# Mutating a minibinder against a putative aminoglycoside phosphotransferase

The target was a putative aminoglycoside phosphotransferase from Pseudomonadota.

Target sequence: MVTTSSRQHRTSPKSVPGLDLVRLQAYLMRHRIVLNPSAAPEKFAAGYGNMNFLLQTEGGPLVLRRPPPGPVPPGANDMAREYRILSSLHPVMPLVPKAALFCDDLSVVGAPFLVMEYRPGLVIGETIPSDTVKSWRAVEQIGTALGRRIIHVLSDLHAVDAEACGLGTLGRPDGFVERTQRGWSKRARLAWDNAPEDLTALLDWLEAHAPETSRAPTLIHNDFKLDNIILDPDTLEPRTLIDWDMGTLGDPLYDLAVLLSYWTEAGDPDAMHQLRQMPTACHGFPTREEAATLYAKASGRRLTDFTYFRVLATLRLAVVFQQLYRRYESGGTDDPDFARFDDLSRGLLSFGLQVARGDFY

Starting binder sequence: MTEEEFRKYFDELYEKYGLTSDKDKGFEKFMEMVRYLQKGKIDEDQLEDAAYSYFSQNGKKEEYDFAKELLKLYFEKQ

Co-folded model of the target and the binder:
């Protein structure tokens, strides 16, 4: 995740982890990018995935993006695919950052990497910043504006003609929903040593309710949420949509369901409040059902079998947090916040069953 | 099937679809994916996704069709 409006904590002055500056400078120079020698690269705060670095260059700031250190399995953290998406999509959707280059020479920084334009602005995650609240008449107006605007960005994305912009061969759109369900089901069974009762019930429900037919594929972000949108800090208009390494052709309702899997409401069970990913429980934000209605209206799409997609995306989120917990449990991270993810993931399985029963949208 | 036997099929398919990218590099890359599958580090869907992504990255239909037939061939012969 790229934070573009504020400085991130700098790493140790001895080195910038994940960058060999001597080799990087030489490589970038050959591609007509001249690093400013008086300004060390700055690492942005990372989420749980790829690393981003602000590079100061003679031509202005750029962002270098690379996978986390260590071996990266095929298809994971695919910088080449992200570069292709950015390059093809930027001309038709200016919210997407312009890609400058892609490098798969491991001798440069030890991993494949891409370089893209730097986009400044405001990123809103768990909470709405107090300065933003002060500049608007009421927090309710902020929630209404953000809720509507994020839905319209998603609708606009799904309206892009992927074939016309050169992304018609992206991914494997045939069988997308079935593979997505199969993949998350397999990952779920591996994420717990002993499958929780709620997991078994949720997997059985998904098998029984899989959609009969697929719809025409669209470009999807595959992790669409508010903190992947850089906003104008004064107007809160969307300026940039980032984090495209999961982008593919697939079912647009899955993309909406992924967004709504992060979308906490004030009346939700505790597990949803423990997500701490979006500020949607604040006054003014549409409910998940209202957001889905806004999307259907903006896109002209019918939300056929949408409960299935909601449950699938909730399973996805539960599995993701359980995988993070397993990494913590094995000593793969020191972040103590990961310790709570086992309880969170189990609560999300329970919530998924409540969604399946119609207790929550 | 041995890697040498599979290489023969890979080369024939590569030429059938008229691909111009580095054939040797392409084969090495695909076999890297296969070794991850054999070690249980990725599953079959992940292998297919990675192969499609790699071989069709120039956006040409021939590349996509090659990847499709390559994967079909691999799974039929294992």
């Amino acid at each position: 995740m790229v934070t573009t409006s504020s400085r991130q904590h700098r790493t140790s002055p001895k080195s910038v982890p994940g960058l060999d500056l001597v080799r990087l400078q030489a490589y970038l120079m050959r591609h007509r990018i001249v690093l400013n020698p008086s300004a060390a690269p700055e690492k942005f705060a990372a989420g749980y995935g790829n690393m981003n670095f602000l590079l100061q260059t003679e031509g202005g700031p750029l962002v270098l993006r690379r996978p986390p250190p260590g071996p990266v399995p095929p298809g994971a953290n695919d910088m080449a695919r992200e570069y292709r998406i950015l390059s093809s999509l930027h001309p038709v959707m200016p919210l997407v950052p312009k890609a400058a280059l892609f490098c798969d020479d491991l001798s440069v920084v030890g991993a494949p990497f891409l370089v893209m334009e730097y986009r400044p602005g405001l990123v809103i995650g768990e909470t709405i910043p107090s300065d933003t609240v002060k500049s608007w008449r009421a927090v309710e107006q902020i929630g209404t504006a953000l809720g509507r605007r994020i839905i319209h960005v998603l609708s606009d994305l799904h309206a892009v003609d992927a074939e016309a912009c050169g992304l018609g061969t992206l991914g494997r759109p045939d069988g997308f929903v079935e593979r997505t369900q199969r993949g998350w089901s397999k990952r779920a069974r591996l994420a717990w040593d002993n499958a929780p009762e709620d997991l078994t019930a949720l997997l059985d429900w998904l098998e029984a309710h899989a959609p009969e037919t697929s719809r025409a594929p669209t470009l999807i972000h595959n992790d669409f949420k508010l903190d992947n949108i850089i906003l104008d800090p004064d107007t809160l208009e969307p300026r940039t949509l980032i984090d495209w390494d999961m982008g593919t052709l697939g079912d647009p309702l899955y993309d909406l369901a992924v967004l709504l899997s992060y979308w906490t409401e004030a009346g939700d069970p505790d597990a949803m409040h423990q997500l701490r990913q979006m500020p949607t429980a604040c006054h003014g934000f549409p409910t998940r059902e209202e957001a889905a209605t806004l999307y259907a209206k903006a896109s002209g799409r019918r939300l056929t079998d949408f409960t299935y997609f909601r449950v699938l995306a909730t399973l996805r989120l539960a599995v993701v947090f359980q995988q993070l917990y397993r990494r913590y449990e094995s000593g793969g991270t020191d972040d103590p916040d990961f310790a709570r993810f086992d309880d969170l993931s189990r609560g999300l399985l329970s919530f998924g069953l409540q969604v399946a029963r119609g207790d929550f949208y | 099937m041995t890697e040498e036997e599979f290489r023969k099929y890979f080369d024939e398919l590569y030429e059938k679809y008229g691909l111009t990218s580095d054939k040797d590099k392409g084969f090495e890359k695909f076999m890297e994916m296969v070794r991850y599958l054999q070690k249980g580090k990725i599953d079959e869907d992940q292998l297919e996704d990675a192969a499609y992504s790699y071989f069709s990255q120039n956006g040409k239909k021939e590349e996509y069709d090659f990847a499709k037939e390559l994967l079909k061939l691999y799974f039929e012969k294992q």

All structures and outcomes described here were computed predictions, not experimental measurements.

## Step 1: G59E

G59E was predicted to impair binding, and the starting design remained the running best. In a binder loop, Gly59 had only grazed the target's Arg84 and Thr169. Glutamate formed a salt bridge with Arg84 and hydrogen-bonded to Thr169, and binder Tyr36 reached target Val72. However, binder Ser56 lost its backbone hydrogen bond to Arg84. The new contacts may not have repaid the cost of disturbing a loop suited to glycine.

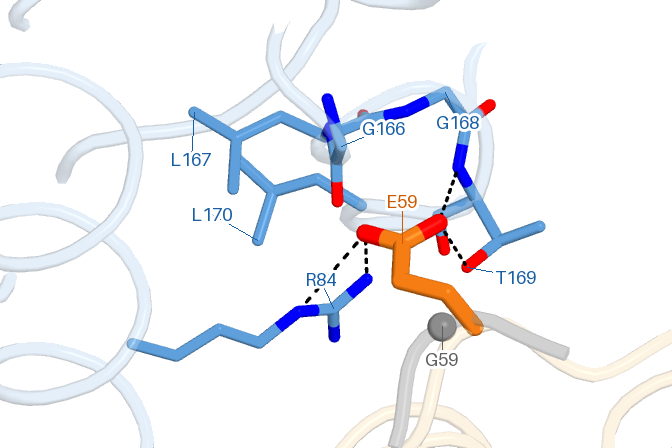
G59E near target Arg84 and Thr169, with the old side chain in gray, the new one in orange and target residues in blue. In every panel, a dashed line is a polar contact in that particular model; a bond that most other predictions lack is treated as absent in the text.

## Step 2: I42V/D45Q/D49E/Q57W

I42V/D45Q/D49E/Q57W brought a large predicted loss and was discarded. Binder Asp45 had formed salt bridges with target Arg172 and Arg182, and Asp49 with Arg172, while Ile42 and Gln57 were peripheral. The variant could not be placed reliably. Neutralizing Asp45 was a plausible cause, though no mutation was tested alone.

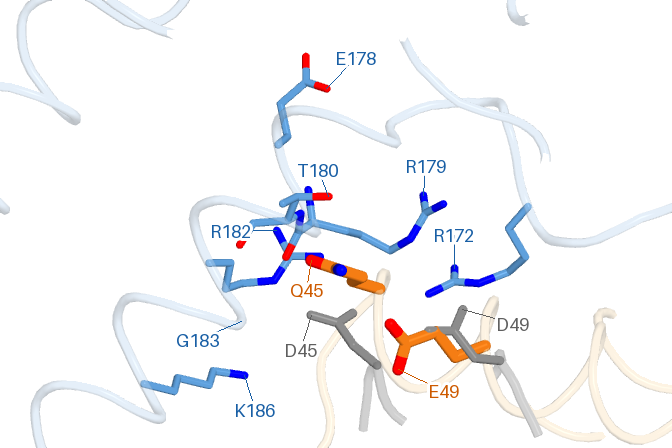
D45Q and D49E, laid onto the earlier design's pose, near target Arg172, Arg179 and Arg182.

## Step 3: E48Y

E48Y left predicted binding essentially unchanged and was not kept. Glu48, in the binder's third helix, had both rested against target Arg172 and paired with its charge. Tyrosine retained only the packing, suggesting that this salt bridge was dispensable while binder Asp45 and Asp49 engaged the same arginine.

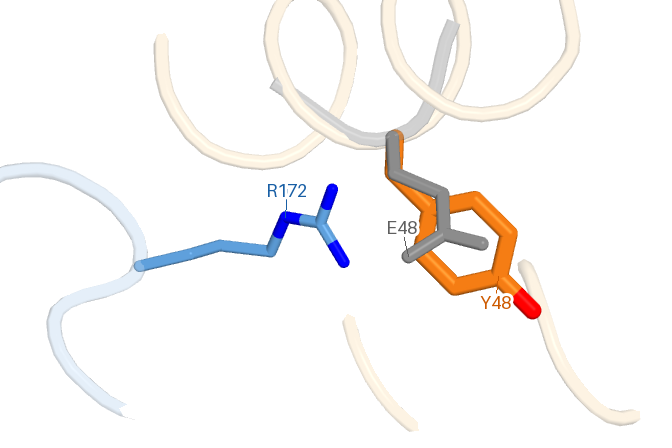
E48Y beside target Arg172.

## Step 4: E48M/A50I/Y52R

With E48M/A50I/Y52R, the modelled interface deteriorated sharply, and the starting design stood. Binder Glu48 and Tyr52 had lain against target Arg172, and Ala50 against target Pro74. The new contacts were too uncertain to read, but removing an acid and adding a positive charge beside Arg172 could have caused repulsion.

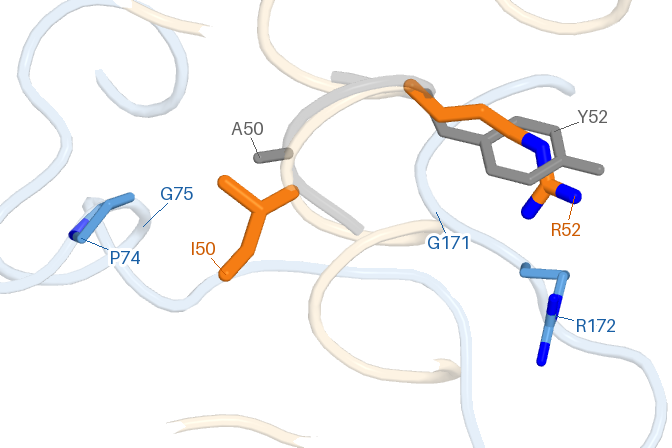
A50I and Y52R with target Pro74 and Arg172.

## Step 5: Y52E/S56G/Q57E/Y64A

The Y52E/S56G/Q57E/Y64A variant was predicted to bind far worse and was dropped. It removed the binder rings that had met target Arg172 and Thr169, and put glycine at the helical position whose backbone had bonded to target Arg84. No dependable binding mode emerged. The added acids apparently could not offset lost packing or a loosened helix.

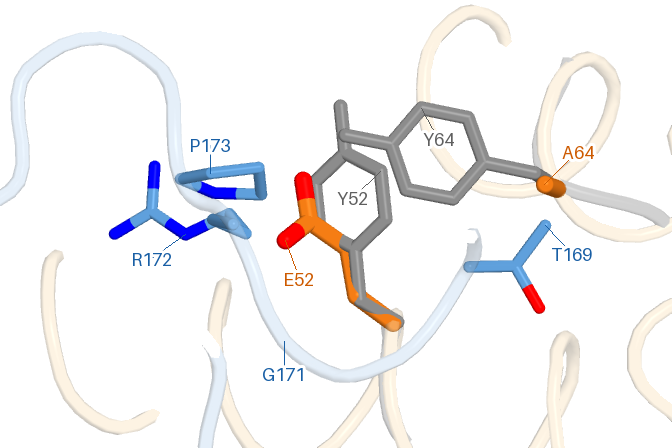
Y52E and Y64A, superimposed on the earlier design's pose, near target Thr169 and Arg172.

## Step 6: Y36E/I42L/E48W/D49A

Predicted binding was greatly reduced by Y36E/I42L/E48W/D49A, which was also rejected. Binder Tyr36 had covered target Pro73 and Pro74, while Glu48 and Asp49 had paired with target Arg172. The variant's position was uncertain, but glutamate is a poor partner for nonpolar proline rings, and losing both acids may have left the arginine poorly compensated.

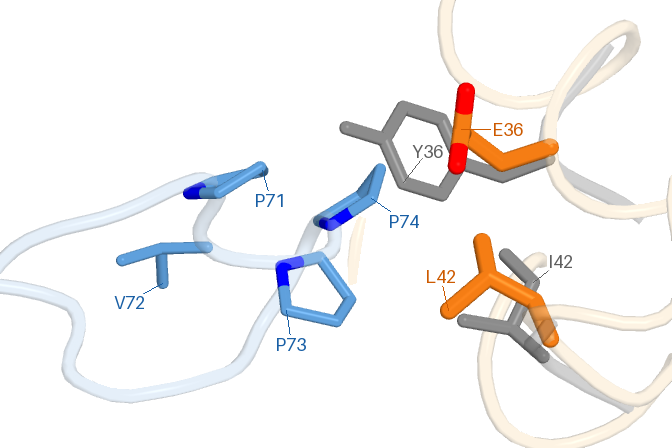
Y36E and I42L, laid onto the earlier design's pose, beside target Pro73 and Pro74.

## Step 7: Q46E

Q46E was predicted to improve binding and gave a new running best. Gln46, in the binder's third helix, had scarcely reached target Arg187, whereas glutamate formed a salt bridge with it. The two side chains are nearly the same size, so the benefit probably came from adding a complementary charge without disturbing the fit.

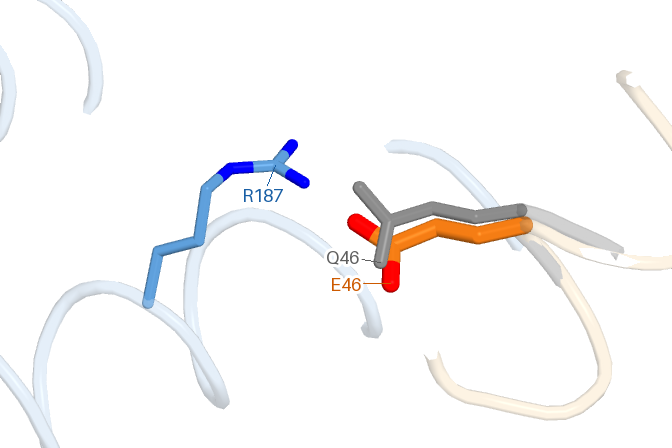
Q46E beside target Arg187.

## Step 8: G59L

G59L caused a large predicted loss, leaving the Q46E design as the running best. The leucine's backbone hydrogen-bonded to target Thr169, and the backbone of binder Gln57 replaced that of Ser56 as a partner for target Arg84. Binder Lys25 also lost its salt bridge to target Asp104. Both a charged and a nonpolar replacement had now broken the Ser56 bond, suggesting that the loop relied on glycine's small size or backbone freedom.

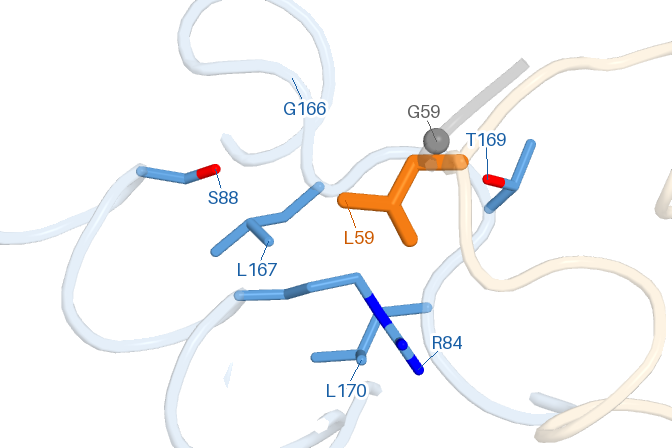
G59L near target Arg84 and Thr169.

## Step 9: Q57R

Predicted binding was about the same with Q57R, which was not retained. Gln57, in a binder loop, had brushed target Ala80 and Arg84, and arginine likewise only skimmed Arg84, perhaps too lightly for the like charges to matter. Binder Ile42 gained contact with target Pro74, without evident benefit.

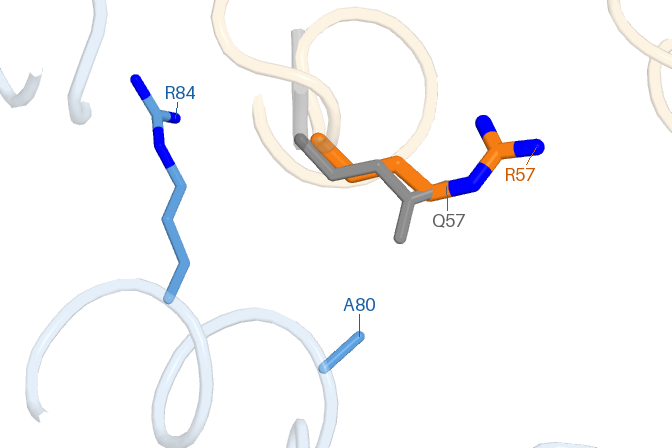
Q57R near target Ala80 and Arg84.

## Step 10: D45W/A50Y/S53K/S56D

D45W/A50Y/S53K/S56D was predicted to impair binding severely and was set aside. These residues of the binder's third helix had all met the target: Asp45 at Arg172, Arg179 and Arg182, Ala50 at Pro74, Ser53 at Asp78, and Ser56 at Arg84. The variant had no trustworthy placement. Crowding by the large rings and loss of the Asp45 charge were both possible causes.

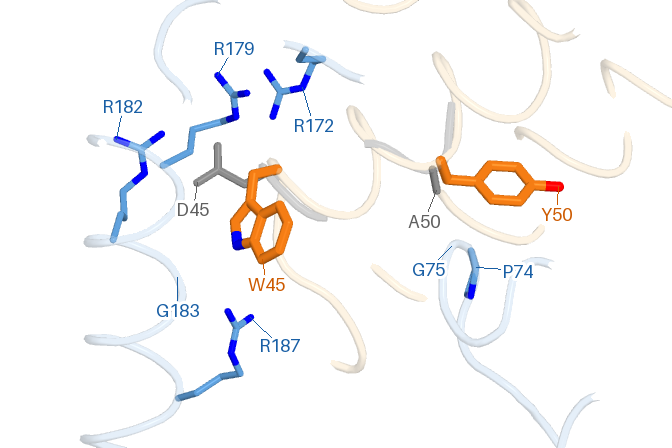
D45W and A50Y, overlaid on the earlier design's pose, near target Pro74, Arg172 and Arg182.

## Step 11: S53N/S56T/Y64Q

The modelled interface improved with S53N/S56T/Y64Q, and all three mutations joined Q46E in the running best. Binder residue 53 exchanged a hydrogen bond to target Asp78 for packing against target Arg81. Thr56 preserved the backbone bond to target Arg84, and Gln64, in the fourth helix, still leaned on target Thr169.

Nearby, binder Tyr52 gained hydrogen bonds to the backbone of target Thr169 and Gly171, while Glu48 stopped packing against Arg172 but kept its salt bridge. Better seating of the tyrosine may have explained the predicted gain, although no single mutation could be credited.

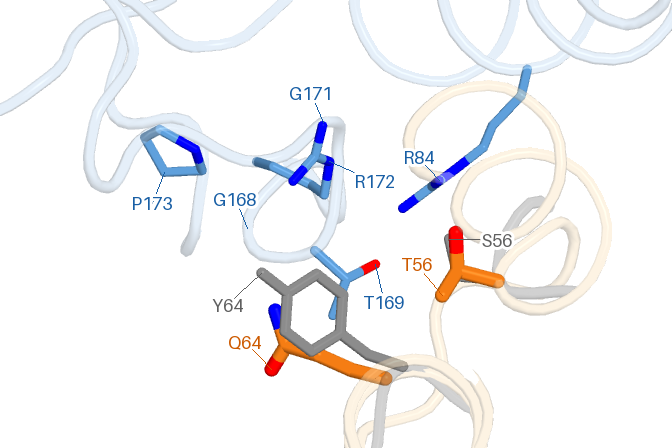
Y64Q and S56T with target Arg84, Thr169 and Gly171.

## Step 12: Q57R

On the new background, Q57R again made no appreciable difference to predicted binding and was left out. Arginine stayed at the fringe of target Arg84, and this time binder Ile42 lost its contact with target Pro74. That contact had now come and gone with little effect, so it probably contributed little.

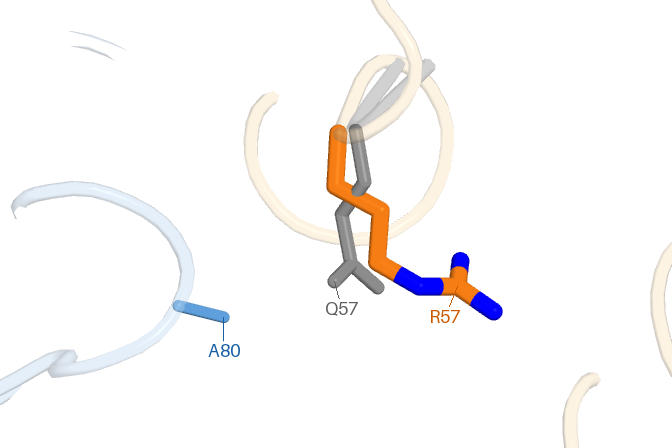
Q57R near target Ala80.

## Step 13: D45Y/E48L/Y52F/Q57K

D45Y/E48L/Y52F/Q57K sharply reduced predicted binding, and the running best stood. The binder gave up acids that had paired with target Arg182 and Arg172, along with the Tyr52 hydroxyl suited to bonding with the backbone of target Thr169 and Gly171. These polar losses offered a likely explanation, but the complex was modelled too uncertainly to confirm it.

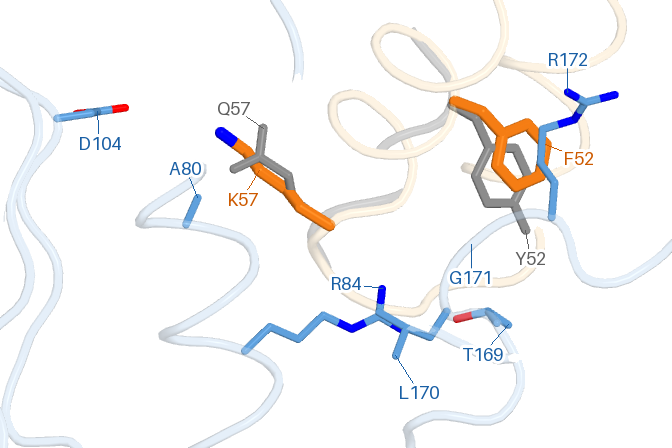
Y52F and Q57K with target Arg84, Thr169, Gly171 and Arg172.

## Step 14: K25E/Y36N/A50L

The K25E/Y36N/A50L variant was predicted to bind worse and was not carried forward. In the binder's second helix, reversing the charge at 25 removed the salt bridge to target Asp104, and both Asn36 and Met33 lacked the earlier packing against target Pro74. Leu50 still touched that proline.

Binder Asp45 also lost its backbone bond to target Arg172, and Asn53 left target Arg81. These losses apparently outweighed a new salt bridge from binder Glu46 to target Lys186 and added packing of Tyr52 against target Thr169.

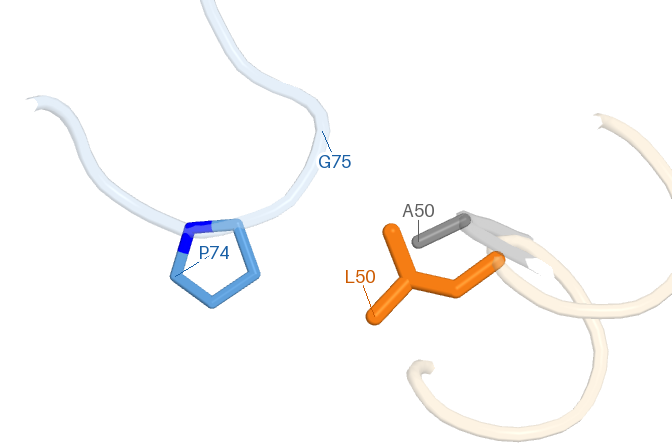
A50L beside target Pro74 and Gly75.

## Step 15: E32K/T56S/D65K

E32K/T56S/D65K produced a predicted loss and was rejected. Binder positions 32 and 65 had no lasting target contact before or after, and Ser56 kept the backbone bond to target Arg84. However, binder Tyr52 lost its hydrogen bonds to target Thr169 and Gly171, and Ile42 slipped off target Pro74. Threonine at 56 may have helped position the tyrosine, or the new lysines may have been unfavorable near an arginine-rich surface.

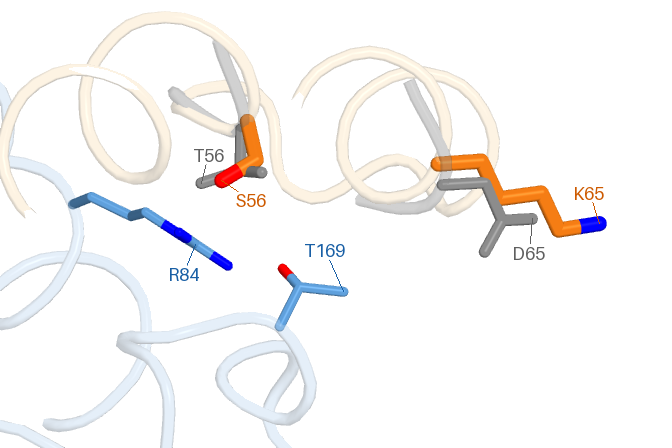
T56S and D65K with target Arg84 and Thr169.

## Step 16: E28D

With E28D, predicted binding was effectively unchanged, and the running best stayed as it was. Neither acid at this site in the binder's second helix held a persistent target contact, which fitted the neutral result.

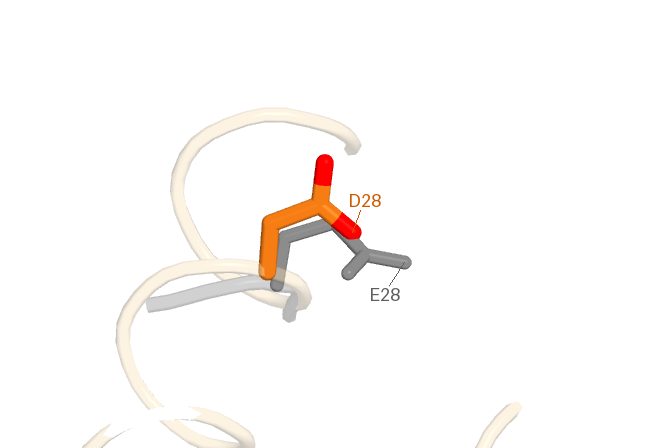
E28D, with no target residue close enough to be drawn.

## Step 17: L37N/L47F/N58H/D65N

L37N/L47F/N58H/D65N yielded a predicted gain, and all four mutations entered the running best. They lay in the binder's second, third and fourth helices and a loop, and none of the positions steadily touched the target before or after. Elsewhere, binder Ile42 lost its contact with target Pro74. The contacts did not explain the improvement.

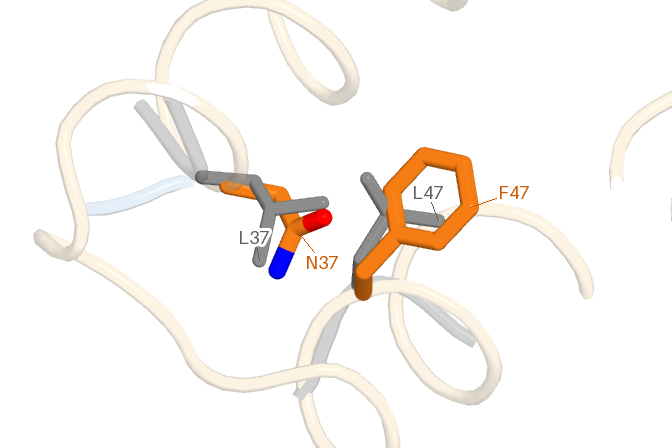
L37N and L47F, with no target residue near enough to be shown.

## The final design

The best design overall carried L37N/Q46E/L47F/S53N/S56T/N58H/Y64Q/D65N. It was predicted to bind far better than the starting design, and its interface was modelled with confidence.

Final binder sequence: MTEEEFRKYFDELYEKYGLTSDKDKGFEKFMEMVRYNQKGKIDEDEFEDAAYNYFTQHGKKEEQNFAKELLKLYFEKQ

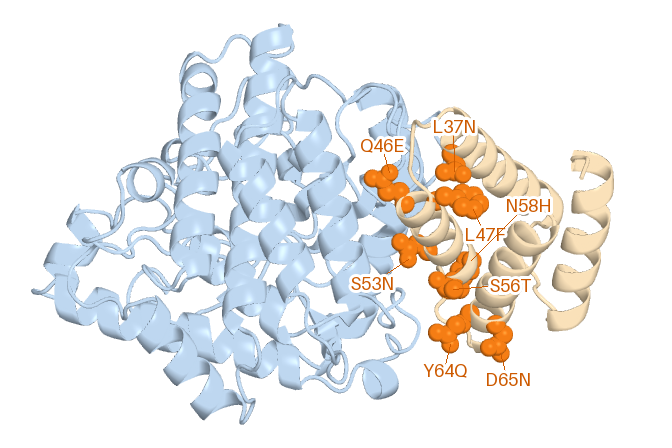
The whole final complex, with the target in pale blue, the binder in pale orange and the side chains that differ from the start as orange spheres.

## What this target wanted from a binder

The predictions favored an acidic binder surface facing the target's basic residues. In the final model, binder Asp43 paired with target Lys186, Asp45 with Arg182, Glu46 with Lys186 and Arg187, and Glu48 and Asp49 with Arg172. Glutamate at 46 had the clearest support, having improved predicted binding on its own, whereas position 48 tolerated tyrosine.

Around these charges, the favored design placed nonpolar surface from binder Met33, Tyr36 and Ala50 against target Pro74, and the positive Lys25 against target Asp104. Binder Tyr52 supplied both a ring and a hydroxyl to the target loop from Thr169 to Arg172. The neutral polar Asn53, Thr56 and Gln64, favored as a set, met target Arg81, Arg84 and Thr169, respectively.

The predictions argued against replacing binder Gly59 with glutamate or leucine, even when new contacts resulted. They also disfavored combinations that stripped acids from the third helix or removed Tyr36 or Tyr52, while Q57R and E28D offered no predicted gain.